Designing a minibinder against an ABM domain-containing protein

The target is an ABM domain-containing protein with this sequence: MISFTVRMRFATEDRAEIRSILQNLGAASRQEPGCGNYVAHTVESDPDTVVIYEQYRDAEALEAHRSSPHFEQWATNGLYRKMRERSLETLQEIV

The starting binder is: NLSLEQKLKIAIPVNVIYRFAKRTVKNMDEEDRKELMEILIGQLRKRYKKAAKEFEELFEKEDYEGVIEFAKEVAKEIGFEYYLQ

This is the structural model for those sequences.
Amino acid sequence: MISFTVRMRFATEDRAEIRSILQNLGAASRQEPGCGNYVAHTVESDPDTVVIYEQYRDAEALEAHRSSPHFEQWATNGLYRKMRERSLETLQEIV
Amino acid sequence: NLSLEQKLKIAIPVNVIYRFAKRTVKNMDEEDRKELMEILIGQLRKRYKKAAKEFEELFEKEDYEGVIEFAKEVAKEIGFEYYLQ
């Protein structure tokens, strides 16, 4: 299992659009055979920040996610064009 | 003889690469930088293999000024110079 979070910040005026983008990206990603989890959150204390928890079975599954049409449509053409900041944190499962 | 759709499929990842190199690369750790660039270069490779290879070489050298200048050249070539501004 490959697990990580992606944290991104956006302009306040983009909140509604970003929520819609993440709803579409999440729905499509969770249908991937190799996707274990895909859950996007807003941060309560900073609603302009989202945190996405992602899980893939292996490196091949992660590559399939990143090369998918829905990733290109919603991540590259949506989130990445609008993000002000981005960070990734790789996780190790405890239990 | 690229269609508008084909040009946009090149221009959008090039614009993200440009903004990343110009504004955010200094504030990201090495793992995040590599991961994001592998994604964007991988997408560009499907549309413009020669440009993707050049971006990859520039990133490997950490030549971010070269990345910015090459992104401008690619955008100019396909008629999307304004898109980077």

All structures and binding outcomes here are computer predictions, not measurements.

Once the first trial introduces D32S, the binder is predicted to bind more tightly. Its D32 forms a salt bridge with target R86, whereas serine hydrogen-bonds to that arginine and still rests against target S87. Nearby, binder V25 gains contact with target M83 and E85, and binder K26 makes a backbone hydrogen bond with target R84. The smaller side chain may help this stretch settle against the target's strand. This variant becomes the incumbent, the best design so far and the base for further swaps.

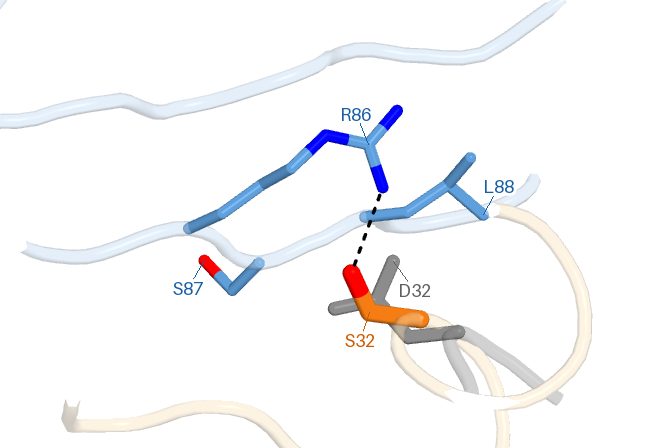
D32S is shown with the old side chain in gray, the new one in orange, and target R86, S87 and L88 in blue. The close-ups each come from a single predicted structure, whose polar contacts are dashed; the text counts only contacts that most of the models share.

For E35L with R47G, the prediction is much weaker binding than the incumbent's. Binder E35 forms salt bridges with target R66 and R86, and binder R47 with target E72. Neither replacement is charged, and the variant cannot be placed reliably on the target. Lost charge pairing is a likely cause, though the two swaps' shares are unknown.

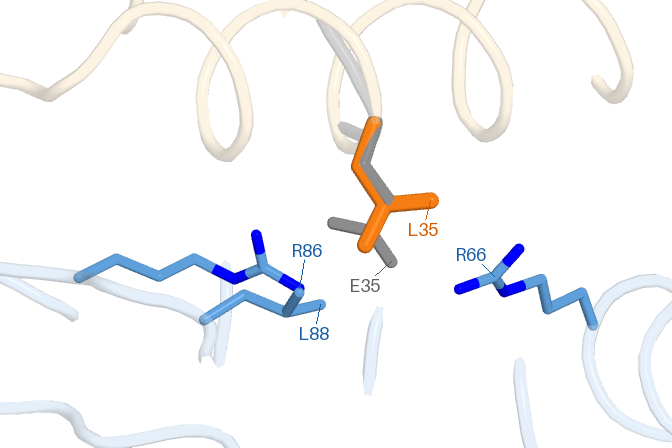
E35L is overlaid on the earlier design's pose, beside target R66, R86 and L88.

On the next prediction, P13T and Q43E together would make binding far weaker. Binder P13 only grazes target T76, while binder Q43 lies against it and hydrogen-bonds to it. That makes Q43E the likelier culprit, but this trial yields no dependable structure and cannot separate the swaps.

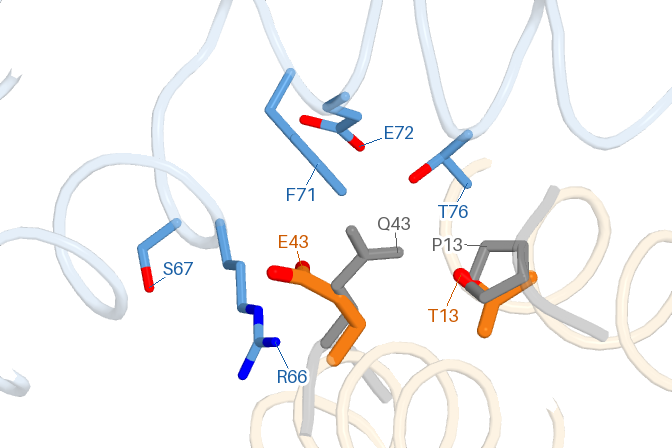
Q43E and P13T appear with target R66, S67, F71, E72 and T76.

With I39E in place, predicted binding falls sharply. Binder I39 sits against target R66 and the ring of F71. No trustworthy arrangement emerges for the variant, but a charged group would plausibly pay heavily for shedding water beside that ring, even with an arginine nearby.

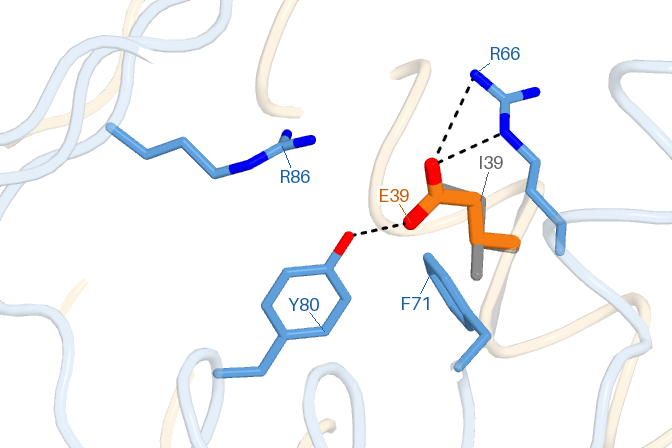
I39E is shown among target R66, F71, Y80 and R86.

For Q43E alone, the computed verdict is a large loss relative to the incumbent. The hydrogen bond and packing with target T76 disappear, and the new carboxylate lies near target E72, where repulsion is likely. This swap therefore does severe damage without P13T.

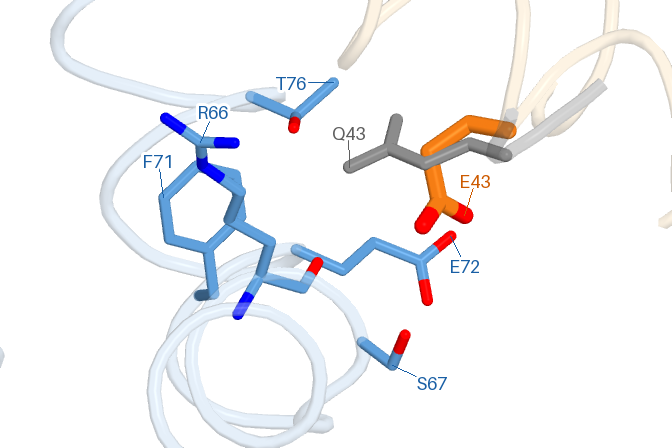
Q43E appears beside target R66, S67, F71, E72 and T76.

As modelled, Q43H would make binding weaker. Histidine contacts target F71 and T76, but its hydrogen bond goes to the backbone of target R66 instead of T76. The milder penalty compared with glutamate suggests that losing the T76 bond is one cost and adding negative charge another.

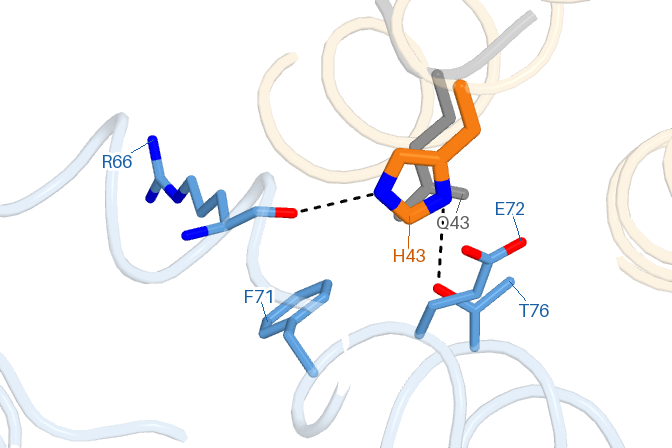
Q43H is drawn with target R66, F71, E72 and T76.

Once R19K and S32P are introduced, the binder is expected to hold far more weakly. In the incumbent, R19 hydrogen-bonds to the target backbone at Y80, R81 and M83, and S32 to target R86. Lysine offers fewer hydrogen-bond donors, while proline has none and can distort a helix. The variant's placement is too uncertain to show which matters.

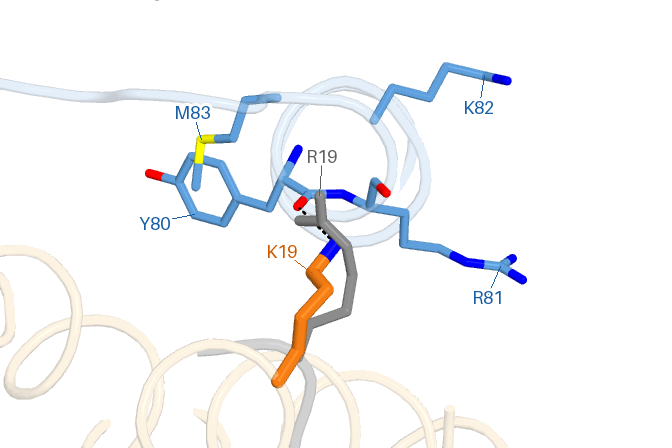
R19K is shown near target Y80, R81, K82 and M83.

For R19K by itself, predicted binding is about unchanged, and the incumbent stays. Lysine gives up the backbone hydrogen bonds and only brushes target R81, though a new salt bridge between binder K9 and target E72 may compensate. The previous trial's loss thus points to S32P, alone or in combination with the lysine.

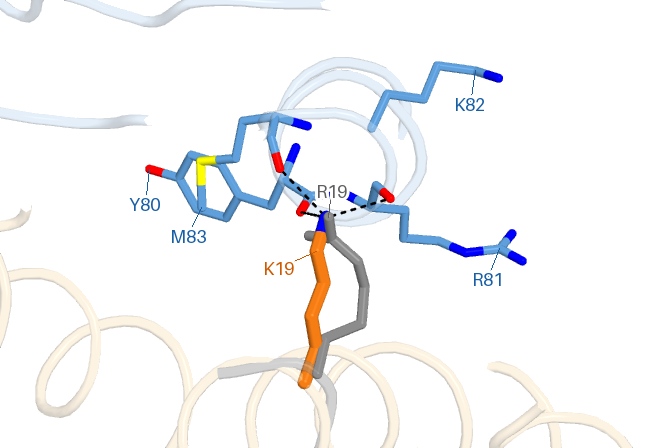
The single swap R19K appears with target Y80, R81, K82 and M83.

By the next prediction, V16A would make little difference. Alanine loses valine's contact with target Y80, while binder K9 and I12 pick up target E72 and binder D29 meets target S87. These gains may offset the losses, and the swap is not kept.

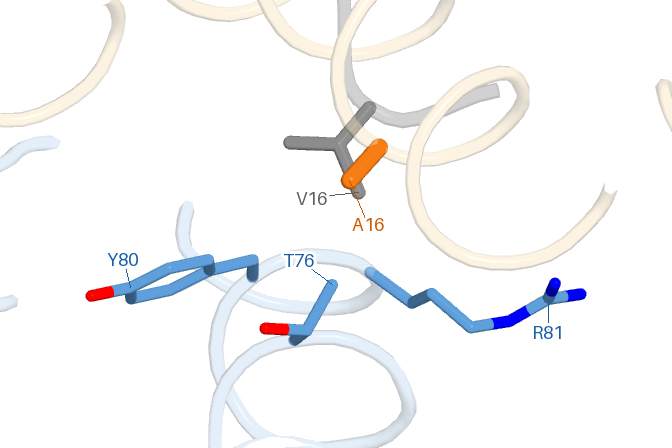
V16A is drawn beside target T76, Y80 and R81.

Once Y83Q is made, the modelled binder is neither noticeably tighter nor weaker. Its Y83, in a loop, has only a glancing contact with target R81, and glutamine finds no lasting partner. There seems little to lose here, and the incumbent stands.

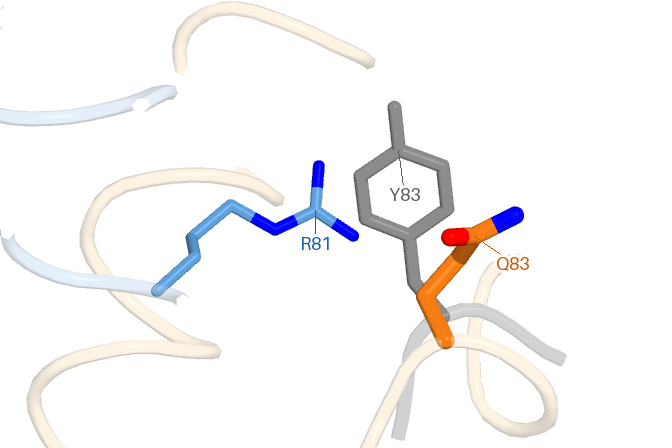
Y83Q is shown with target R81.

For T24A, the prediction is weaker binding than the incumbent's. Binder T24, in the first helix, scarcely reaches target R84, and alanine makes no consistent contact. Binder R19 loses two hydrogen bonds to the target backbone, but V16A loses those without penalty. The contacts do not clearly explain this result.

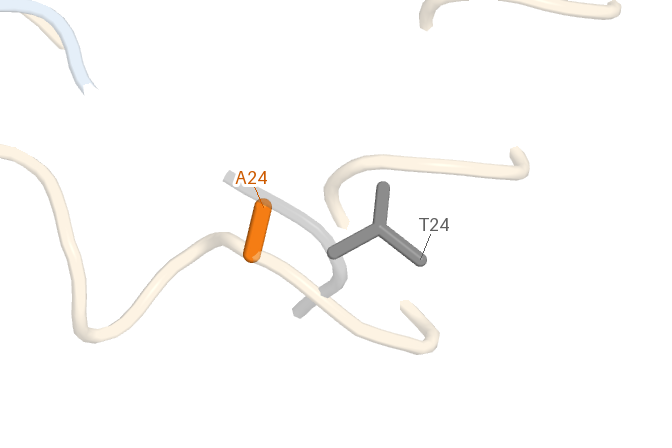
T24A is shown with no target residue near enough to draw.

On this trial's prediction, I39Y would weaken binding. Tyrosine keeps isoleucine's contacts with target R66 and F71, reaches target Y80 and hydrogen-bonds to target T76. Meanwhile, binder R19 ends up near the like-charged target R81, and binder V25 leaves target M83. The bulky ring may gain local contacts at the expense of the wider fit.

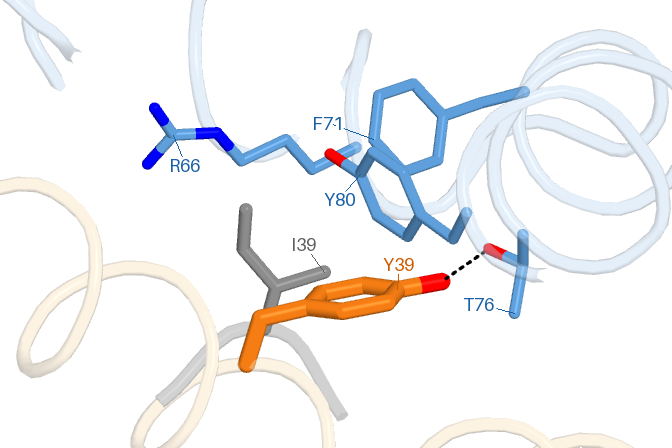
I39Y appears among target R66, F71, T76 and Y80.

Once V16P is introduced, the binder becomes tighter in the prediction. Unlike alanine, proline preserves the contact with target Y80. Binder K9 and I12 also engage target E72, and binder N15 meets target R81, although binder R19 and V25 lose some contacts. Proline often disrupts helices, but here it may adjust the first helix while still covering the tyrosine. The new incumbent carries D32S and V16P.

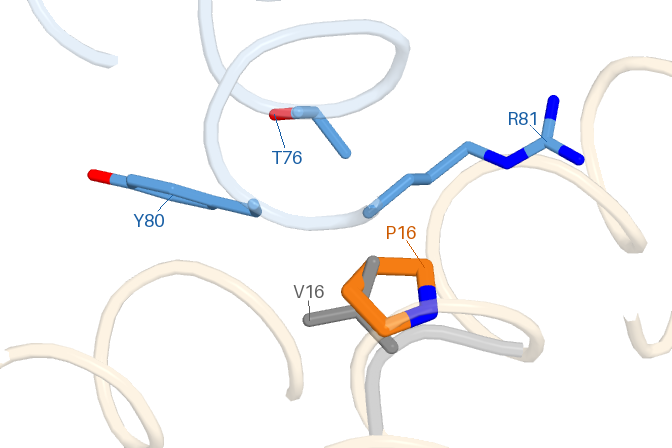
V16P is drawn with target T76, Y80 and R81.

For I12S with E54K, computed binding is greatly improved over the incumbent's. Binder I12 leans on target E72, T76 and N77, whereas serine hydrogen-bonds to E72 and N77, and binder R19 gains bonds to the target backbone at K82 and M83. A small hydroxyl group plausibly suits this polar patch. Binder position 54, in the third helix, has no stable target contact before or after, but its charge reversal could act indirectly, so the credit belongs to the pair. Both swaps join the incumbent.

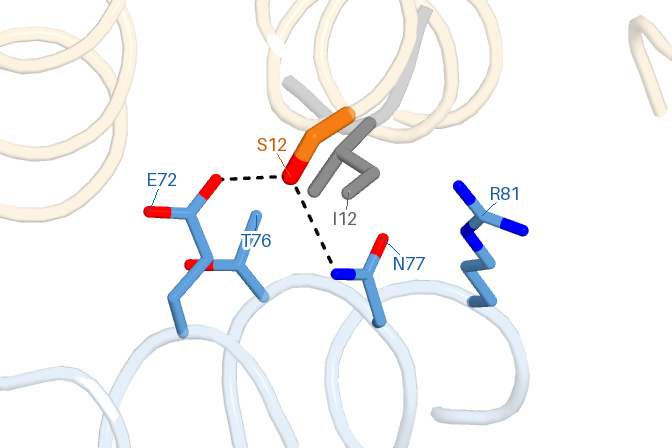
I12S is shown beside target E72, T76, N77 and R81.

As predicted here, L40K would make binding far weaker. Binder L40 lies against target Y80, and the lysine variant has no convincing bound arrangement. Putting a charge into this hydrophobic contact probably disturbs the interface, the binder's own packing, or both.

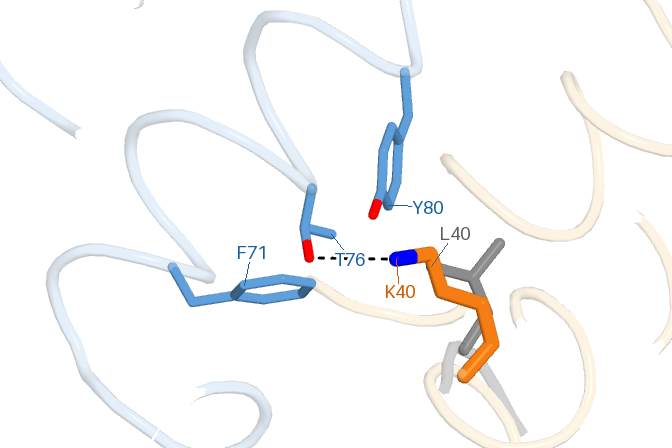
L40K appears with target F71, T76 and Y80.

With S32H and Q43R introduced, expected binding drops steeply. The swaps replace the binder's hydrogen-bonding partners for target R86 and T76 with larger side chains. Crowding is plausible at either site, but there is no reliable structure to confirm it or divide the blame.

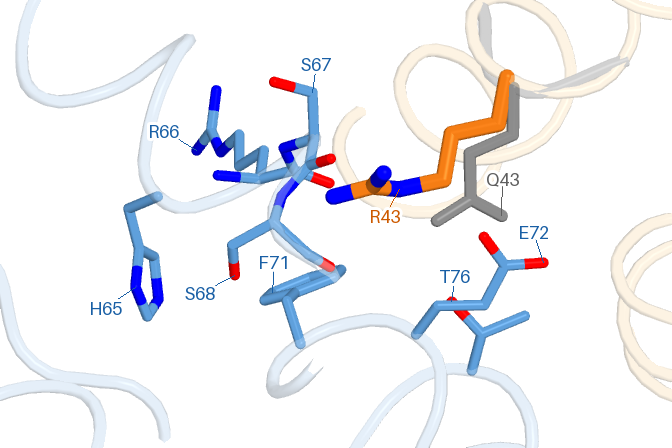
Q43R is overlaid on the earlier design's pose, with target H65, R66, S67, S68, F71, E72 and T76.

For L36Q, the predicted result is weaker binding relative to the incumbent. Glutamine retains leucine's contacts with target Y80 and M83, adds a hydrogen bond to Y80 and touches target R86. The extra bond probably does not repay the cost of burying a polar amide, so leucine stays.

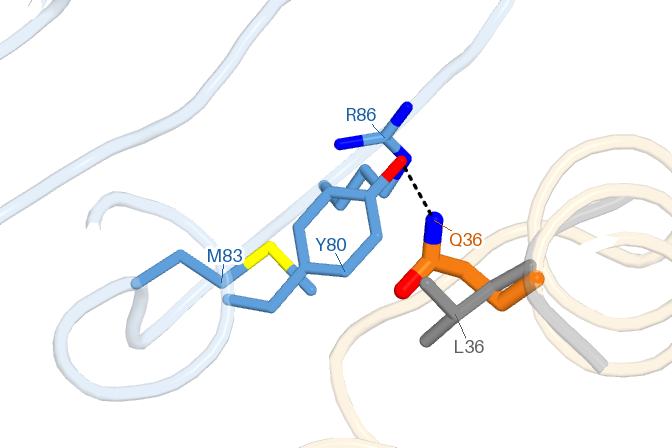
L36Q is drawn beside target Y80, M83 and R86.

The best design of the series carries I12S, V16P, D32S and E54K, and is predicted to bind far better than the start, with a confidently modelled interface. Its sequence is: NLSLEQKLKIASPVNPIYRFAKRTVKNMDEESRKELMEILIGQLRKRYKKAAKKFEELFEKEDYEGVIEFAKEVAKEIGFEYYLQ

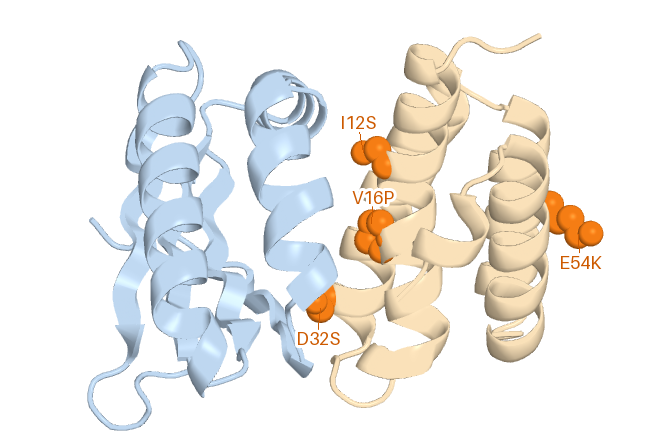
The whole final complex shows the target in pale blue and the binder in pale orange, with side chains that differ from the start as orange spheres.

Against this target, the predictions favor a hydrophobic center on the binder's second helix, with L36, I39 and L40 covering target F71, Y80 and M83. Medium-sized aliphatic side chains suit these positions. Around them, the favored binder has a small hydrogen-bonding serine at 32 for target R86 and a neutral glutamine at 43 for target T76. Its E35 and R47, tested only together, complement the charges of target R66, R86 and E72. On the first helix, the predictions prefer a compact proline at 16 against target Y80 and, in company with K54, a serine at 12 facing target E72 and N77.

The predictions argue against charge at binder positions 39 and 40, a polar amide at 36, a large ring at 39, and glutamate or histidine at 43. They also disfavor alanine at 24 and probably proline at 32. An added hydrogen bond is not enough to justify a swap when the side chain's size or polarity does not match its surroundings.